Target: the phage tail assembly protein from Burkholderiaceae, in the stretch shown here, which may be one domain of it: MKNKFVTYGDGYADVTLSRPLDVNGAKLSTIRLREPTVRDQLAASKVSSDDAEQEIALAANLSDIAPDDIKGLTSRDYTRVRQALLGFLD

Starting design, an antibody Fv with heavy chain (H:) and light chain (L:), each numbered sequentially from its first residue: VH: QVQLVQSGAEVKKPGSSVKVSCKASGYAFIFFYTNWVRQAPGQGLEWMGRINLLLDKIDYNGKFKGRVTITADKSTSTAYMELSSLRSEDTAVYYCARQFGVFTGLDYWGQGTLVTVSS VL: DIVMTQTPLSLPVTPGEPASISCRSSKSLVNSVGFTDLYWYLQKPGQSPQLLIYQVSNRFSGVPDRFSGSGSGTDFTLKISRVEAEDVGVYYCAQGLQFPYTFGGGTKVEIK

Computed backbone of the complex, before any changes:
Amino acid sequence: MKNKFVTYGDGYADVTLSRPLDVNGAKLSTIRLREPTVRDQLAASKVSSDDAEQEIALAANLSDIAPDDIKGLTSRDYTRVRQALLGFLD
Amino acid sequence: QVQLVQSGAEVKKPGSSVKVSCKASGYAFIFFYTNWVRQAPGQGLEWMGRINLLLDKIDYNGKFKGRVTITADKSTSTAYMELSSLRSEDTAVYYCARQFGVFTGLDYWGQGTLVTVSS
Amino acid sequence: DIVMTQTPLSLPVTPGEPASISCRSSKSLVNSVGFTDLYWYLQKPGQSPQLLIYQVSNRFSGVPDRFSGSGSGTDFTLKISRVEAEDVGVYYCAQGLQFPYTFGGGTKVEIK
């Protein structure tokens, strides 16, 4: 698992975006994801019966960015977020 | 390293049951879905079901519902698939496969378990 | 069930030449959040399937860049820019949009 756009720190991952994400007027070029806990995963799983919505909810919770704003990520940038999450679990 | 190691080949008579195991290592087992897929000799791939270990939620292919039981032992990181009322057409290689969420597909597969059903 | 149709069924190739495999789904594979749940797997002779491409065009870890995926909605293509001997096997497309997950019938790539 190598992703040059993901940098790990103590209990978090910073994801470099290819296109800035607009969050409440601020343009973010980096998203910080905290390391997920079992509680985080369970909470996200209860949001919807739709697996895709569950994954958006998890990313939203870990980044403190609203789910609708997370849906503003390009497919390329969301793939970077997914790779960051996988790196906590492998 | 990520590994899924399955139980050995089995020869079964029609009407009996088989239970295949899939031992996971090298990753945080409960955070991944485990899928079961089979392949009859010379044929393509057929999805049988998936277990979500966090929710203990199991989804089955309706073709097999009633004959397939998927379980797991979280303490040993082992998934199981049991197929009952075996028929000759159930002769196949049975695979377990890991899935991280809905976006990555089935990224790592077990080595496969041949189940032969013959009288 | 979503039907996945692959063409061709058999694809003999000369090493060093390109190869192209088509996959069509019976309905759109775009999911509720706008991504497309189309995957490609390779099963080399005597081996388990291995993931090549996820979400239409993303190469899985360790997959050479001669493999590329494209398409949208219901029509998808896997391309190998220069086929190597190690690329022989059966290629499967698959959908992950809804249960049951379903696979295409496979395309056997072999050296002629």

Every structure and every outcome below is computed by a structure prediction model; nothing here has been measured at the bench.

Trial 1 edits H:Y33E, in the first heavy-chain loop (CDR-H1), and predicted affinity decreases. In the starting design, which is the incumbent, the tyrosine only grazes target D51 and Q54. The glutamate keeps no lasting contact with the target at all. The likely reason is charge: a negative side chain has little to gain beside the equally negative D51. The incumbent stays.

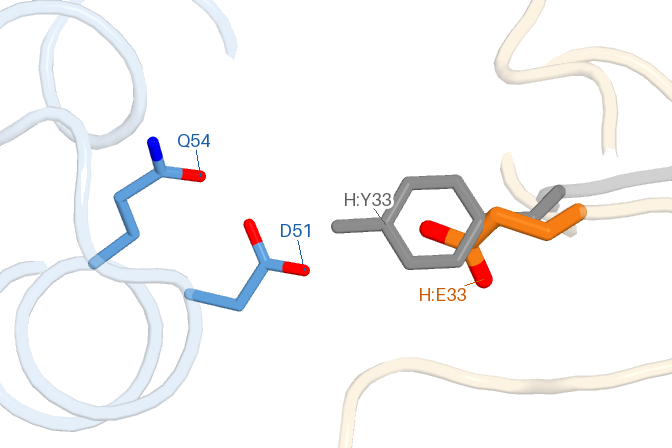
Close-up of H:Y33E with target residues D51 and Q54; the old side chain is gray, the new one orange and the target's residues blue. These views use one predicted model apiece and draw its polar contacts as dashes; the description keeps to bonds found in a majority of the models.

Trial 2 edits the same residue the other way, H:Y33R, and this too ranks lower than the incumbent. The contacts alone would suggest otherwise, because the arginine forms a modelled salt bridge with target D51 where the tyrosine made only light contact. A matched charge pair is evidently not enough here. Arginine lacks tyrosine's aromatic ring, and that loss may outweigh the new pairing. The incumbent still stands.

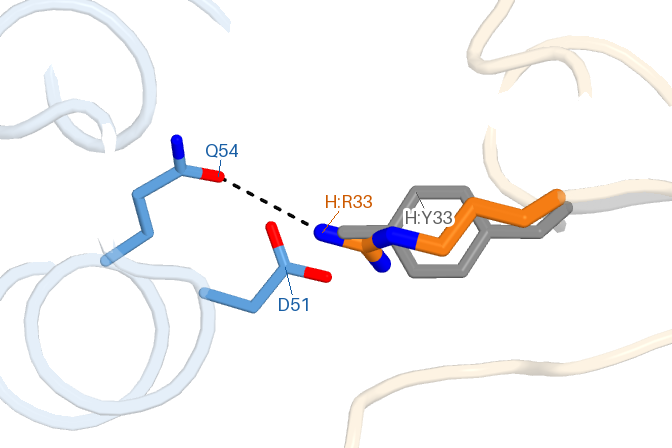
Close-up of H:Y33R with target residues D51 and Q54.

Trial 3 edits H:F100M, in the third heavy-chain loop (CDR-H3), and predicted affinity increases. The phenylalanine packs against target L85, L86 and L89, while its backbone hydrogen-bonds to R82. The methionine keeps that backbone bond but packs on Q83 and L86 instead. The whole pose shifts with it. H:Y33 now packs on D51 and E55 and hydrogen-bonds to E55. In exchange, H:A28 loses its backbone-to-backbone hydrogen bond with L89, H:F31 leaves V38 and H:F32 leaves L89. A plausible reading is that the slimmer, more flexible methionine lets the binder settle differently, with the better-engaged H:Y33 as one benefit. H:F100M is carried forward, and the design that holds it is the new incumbent.

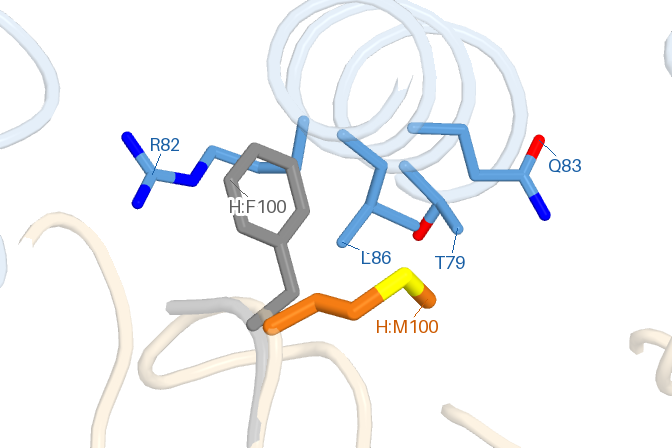
Close-up of H:F100M, the old binder laid onto the new pose, with target residues T79, R82, Q83 and L86.

Trial 4 edits H:A28S, in CDR-H1, and the variant scores far below the incumbent. The alanine is a small hydrophobic residue resting against target L89. With serine there, the model no longer settles on a complex it trusts, so there are no new contacts to read. A polar hydroxyl is a poorer neighbor for leucine than a methyl group, but that seems a modest cause for so large a drop, and the contacts don't explain the rest. The edit is dropped.

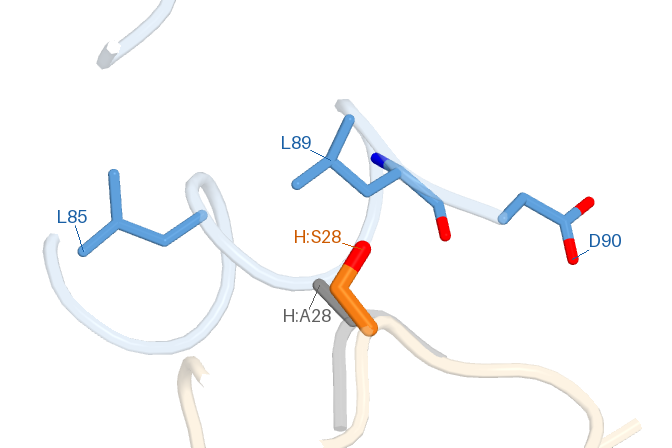
Close-up of H:A28S, the variant laid onto the earlier design's pose, with target residues L85, L89 and D90.

Trial 5 edits H:G101R, in CDR-H3, and is predicted to be strongly deleterious. The glycine has no side chain and lies lightly against target E55 and R82. Once arginine replaces it, the predicted complex loses its reliability. The probable problem is size: a long side chain has to fit where there was none. The incumbent is unchanged.

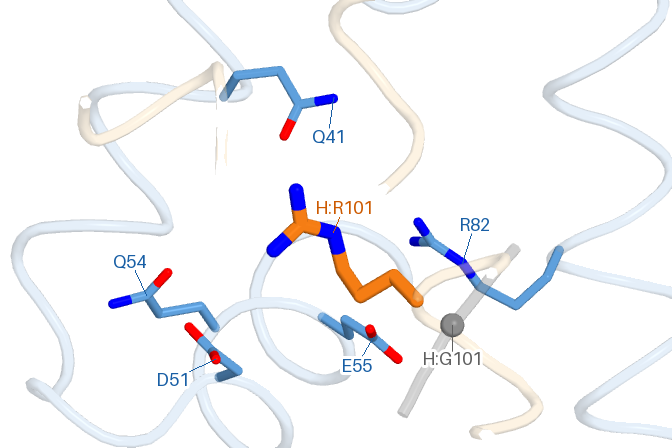
Close-up of H:G101R, the variant laid onto the earlier design's pose, with target residues Q41, D51, Q54, E55 and R82.

Trial 6 edits H:G26R, at the start of CDR-H1, and the variant scores above the incumbent. The gain is hard to trace. Glycine touches target D90 only lightly, and so does the arginine; no salt bridge appears, although the two charges are opposite. The one other change is in the second heavy-chain loop (CDR-H2), where H:L54 now packs on L42. The contacts therefore leave most of the improvement unexplained. H:G26R is carried forward alongside H:F100M, and the pair forms the new incumbent.

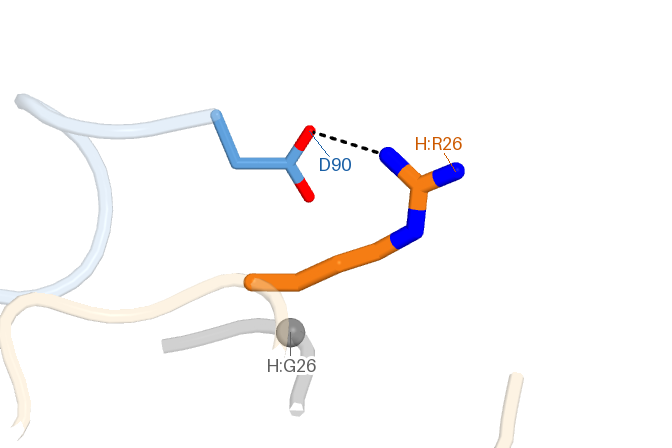
Close-up of H:G26R with target residue D90.

Trial 7 edits L:Y54F, in the light-chain framework just before its second loop, and is predicted to be neutral. The tyrosine packs on target T79. The phenylalanine does the same and also reaches R76. The edit removes only a hydroxyl, which in the incumbent makes no hydrogen bond to the target, so it is no surprise that little changes. With no gain to keep, the incumbent stays.

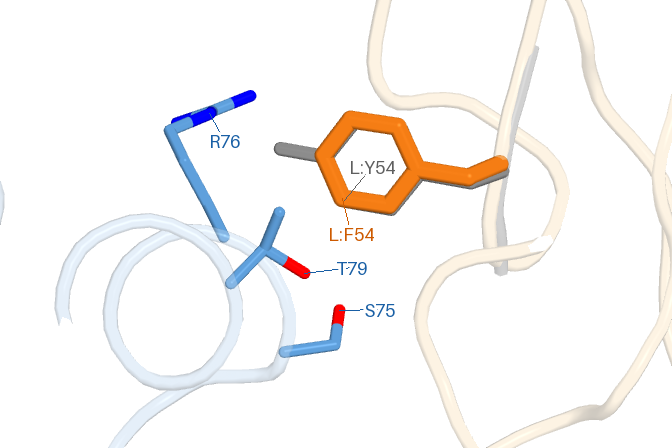
Close-up of L:Y54F with target residues S75, R76 and T79.

Trial 8 edits H:N52Y, in CDR-H2, and predicted affinity is lower. The asparagine makes slight contact with target Q41; the tyrosine brushes Q41 and R82 without packing firmly on either. Meanwhile H:F31 gives up P36 and its backbone hydrogen bond to R82, taking L89 instead, and H:F32 leaves L85. L:S32 does gain a hydrogen bond to D50. The larger ring probably crowds the neighboring CDR-H1 contacts and gives little back. The edit is not kept.

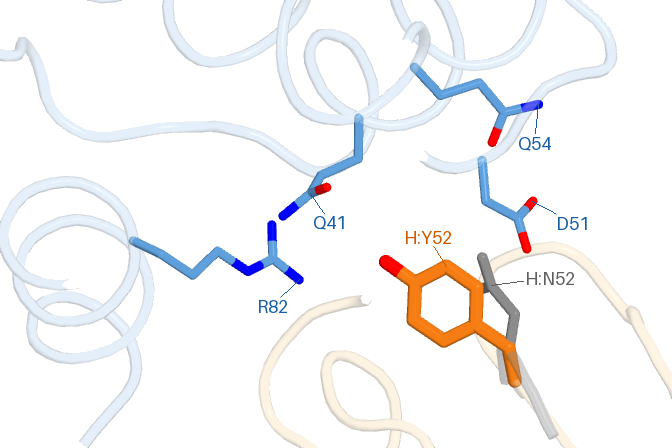
Close-up of H:N52Y with target residues Q41, D51, Q54 and R82.

Trial 9 edits H:F103Y, in CDR-H3, and the variant ranks far lower than the incumbent. The phenylalanine packs on target A52 and Y78. Tyrosine adds a single hydroxyl to the same ring, yet the model can no longer place the binder with confidence. The site may be too tight or too greasy to take a polar group. The incumbent holds.

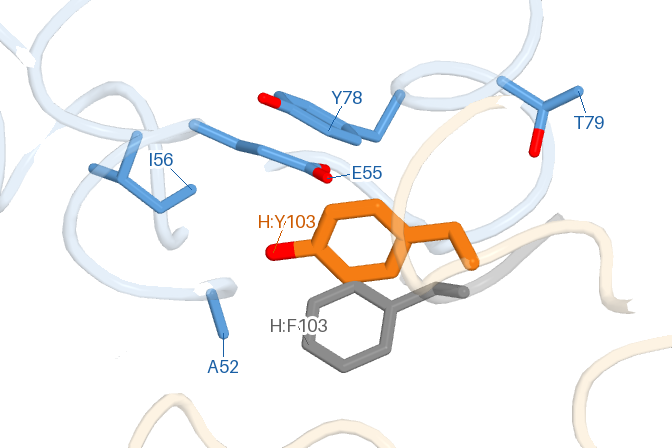
Close-up of H:F103Y with target residues A52, E55, I56, Y78 and T79.

Trial 10 edits H:F31D, in CDR-H1, and predicted affinity falls sharply. In the incumbent the phenylalanine packs on target P36, T37 and Q41, and its backbone hydrogen-bonds to R82. With aspartate, no dependable pose remains. A short, charged side chain cannot replace the broad hydrophobic surface of an aromatic ring, which is the likeliest cause. The incumbent is kept.

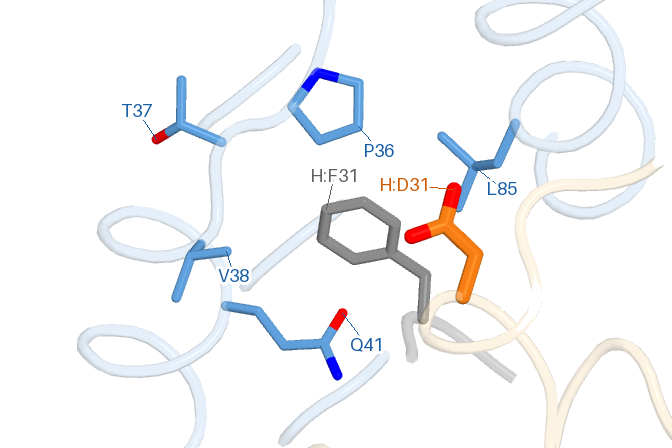
Close-up of H:F31D, the variant laid onto the earlier design's pose, with target residues P36, T37, V38, Q41 and L85.

Trial 11 returns to the CDR-H3 glycine with H:G101L, which is predicted to be highly deleterious. The glycine's light contact with target E55 and R82 is again replaced by a complex the model cannot vouch for. Leucine carries no charge, so charge cannot be the common fault of this edit and H:G101R. What the two share is a sizeable side chain where glycine has none. The incumbent stays.

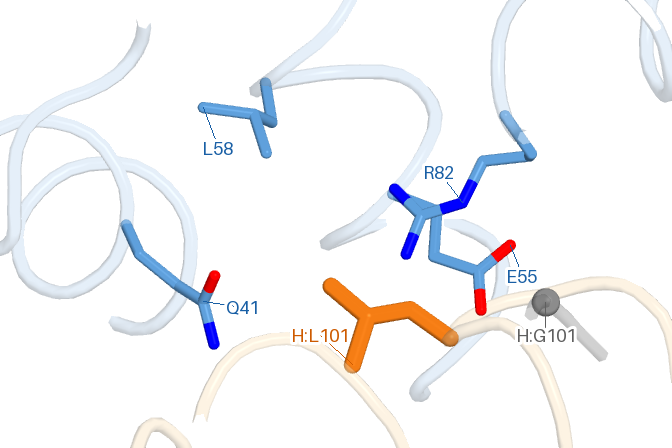
Close-up of H:G101L, the variant laid onto the earlier design's pose, with target residues Q41, E55, L58 and R82.

Trial 12 edits H:Y33L, in CDR-H1, and scores far below the incumbent. Here the tyrosine packs on target D51 and E55 and hydrogen-bonds to E55, a stronger role than it had at the start. The leucine holds none of this. The pose shifts, H:F31 leaves P36, H:F32 leaves L85 and H:L54 leaves L42, while L:V33 picks up K71. Leucine is hydrophobic but has neither a ring nor a polar group to offer these acidic residues, which fits the loss. The edit goes no further.

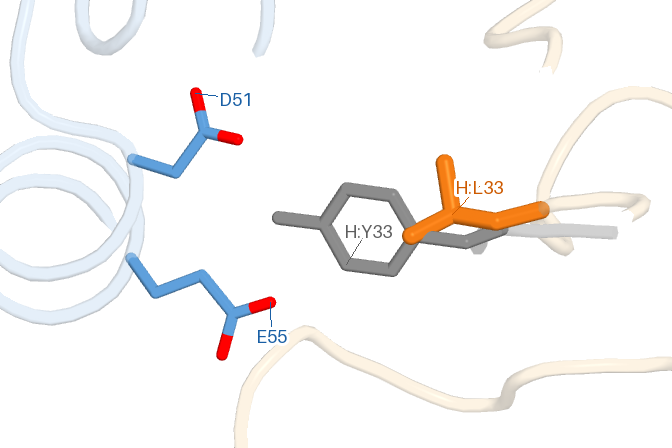
Close-up of H:Y33L with target residues D51 and E55.

Trial 13 edits H:Y27D, also in CDR-H1, and predicted affinity is essentially unchanged. The tyrosine packs on target L86, whereas the aspartate only skims L89. H:F32 also loses L85, but on the light chain L:V33 gains K71 and L:F35 gains L73. These gains may offset the losses. The incumbent remains.

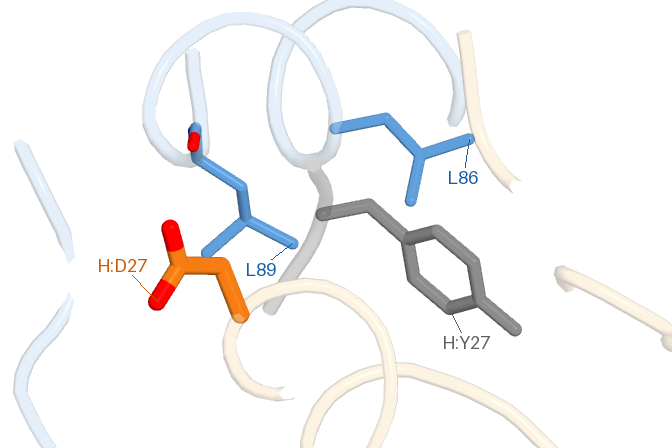
Close-up of H:Y27D with target residues L86 and L89.

Trial 14 edits H:R26L, at the position changed in H:G26R, and ranks level with the incumbent. The arginine lies lightly against target D90; the leucine touches L89 and D90 just as lightly. Since removing the positive charge costs nothing in the prediction, attraction to D90 is probably not what made arginine better than glycine. The incumbent keeps its arginine.

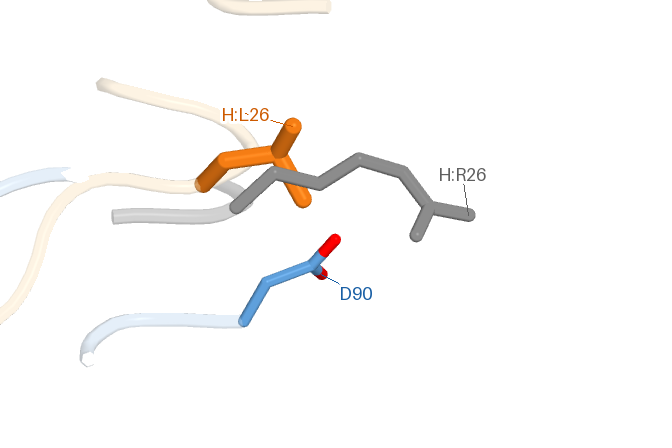
Close-up of H:R26L with target residue D90.

Trial 15 edits H:F103R, in CDR-H3, and is predicted to be severely deleterious. The phenylalanine's packing on target A52 and Y78 gives way to a pose the model does not trust. A long, charged side chain suits this hydrophobic spot poorly, in line with the failure of the milder H:F103Y. The incumbent stands.

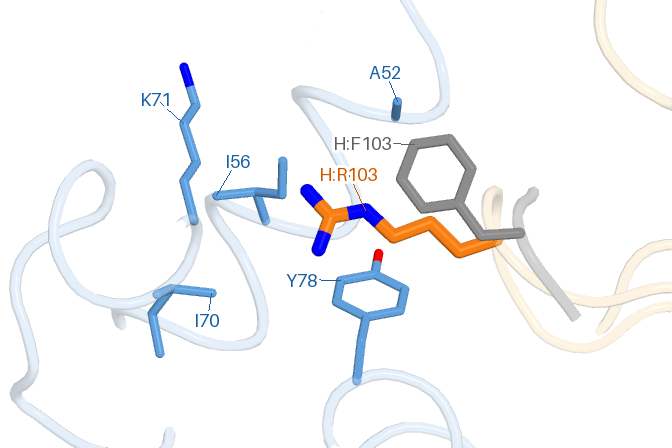
Close-up of H:F103R, the variant laid onto the earlier design's pose, with target residues A52, I56, I70, K71 and Y78.

Trial 16 edits L:Y54S, in the light-chain framework, and predicted affinity decreases. The tyrosine's packing on target T79 disappears, and serine finds no stable contact to replace it. Elsewhere H:L54 leaves L42, H:K57 loses its hydrogen bond to the backbone of S49, and H:T104 leaves R82, against new contacts from H:F31 to L58, H:N52 to D51 and H:L54 to Q54. Beside the neutral L:Y54F, this suggests that the ring matters here and the hydroxyl does not. The incumbent is retained.

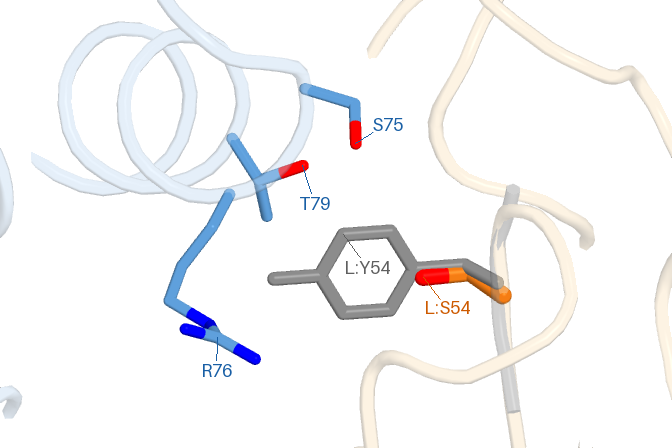
Close-up of L:Y54S with target residues S75, R76 and T79.

Trial 17 edits H:M100Y, in CDR-H3, and the variant scores far below the incumbent. The methionine packs on target Q83 and L86 and holds a backbone hydrogen bond to R82. The tyrosine packs on more of the surface, touching R82, L85, L86 and L89, but that backbone bond is gone. The pose shifts too: H:F31 trades P36 and its own backbone bond to R82 for V38 and L89, and H:F32 trades L85 for L89. A bulky ring at this position probably pushes the loop away from its better arrangement. The edit is rejected.

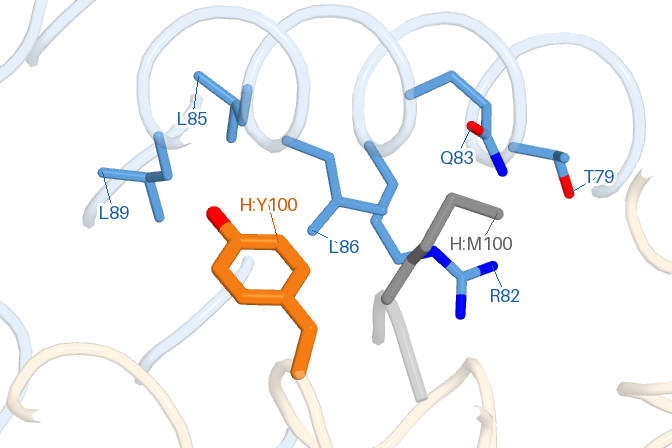
Close-up of H:M100Y with target residues T79, R82, Q83, L85, L86 and L89.

The overall best is therefore the design carrying H:F100M and H:G26R, with predicted affinity far higher than the starting design's: VH: QVQLVQSGAEVKKPGSSVKVSCKASRYAFIFFYTNWVRQAPGQGLEWMGRINLLLDKIDYNGKFKGRVTITADKSTSTAYMELSSLRSEDTAVYYCARQMGVFTGLDYWGQGTLVTVSS VL: DIVMTQTPLSLPVTPGEPASISCRSSKSLVNSVGFTDLYWYLQKPGQSPQLLIYQVSNRFSGVPDRFSGSGSGTDFTLKISRVEAEDVGVYYCAQGLQFPYTFGGGTKVEIK

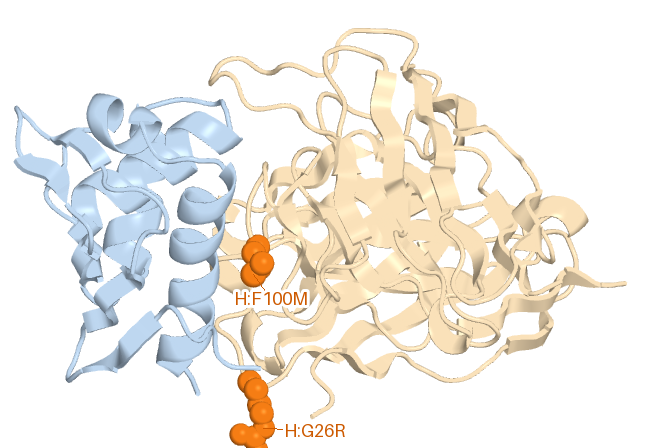
The whole final complex, target pale blue and binder pale orange, with the side chains that differ from the start shown as orange spheres.

What the predictions favor against this target is an aromatic, mostly hydrophobic heavy-chain surface with a few well-placed polar contacts. H:F31 sits on P36, T37 and Q41, and aspartate fails there. H:F103 sits on A52 and Y78, and neither an added hydroxyl nor an arginine is tolerated. H:Y33 is best left as tyrosine, which offers both a ring and a hydrogen bond near D51 and E55; glutamate, arginine and leucine all rank lower. At H:100, methionine is favored over both aromatic residues tried, so more leucine contact is not always better. H:G101 should stay glycine, since both larger side chains fail, and H:A28 should stay small and nonpolar, though only serine was tested. H:N52 does not welcome a bulky ring. On the light chain, L:54 needs an aromatic ring, with or without its hydroxyl.

The rim is more forgiving. H:Y27 accepts aspartate, and H:26 does equally well with arginine or leucine, both apparently better than glycine, for reasons the contacts do not show. Untested but worth preserving are H:R50 and H:K57, which form modelled salt bridges with D51. H:D59 places a negative charge close to that same residue, so more acid there is best avoided.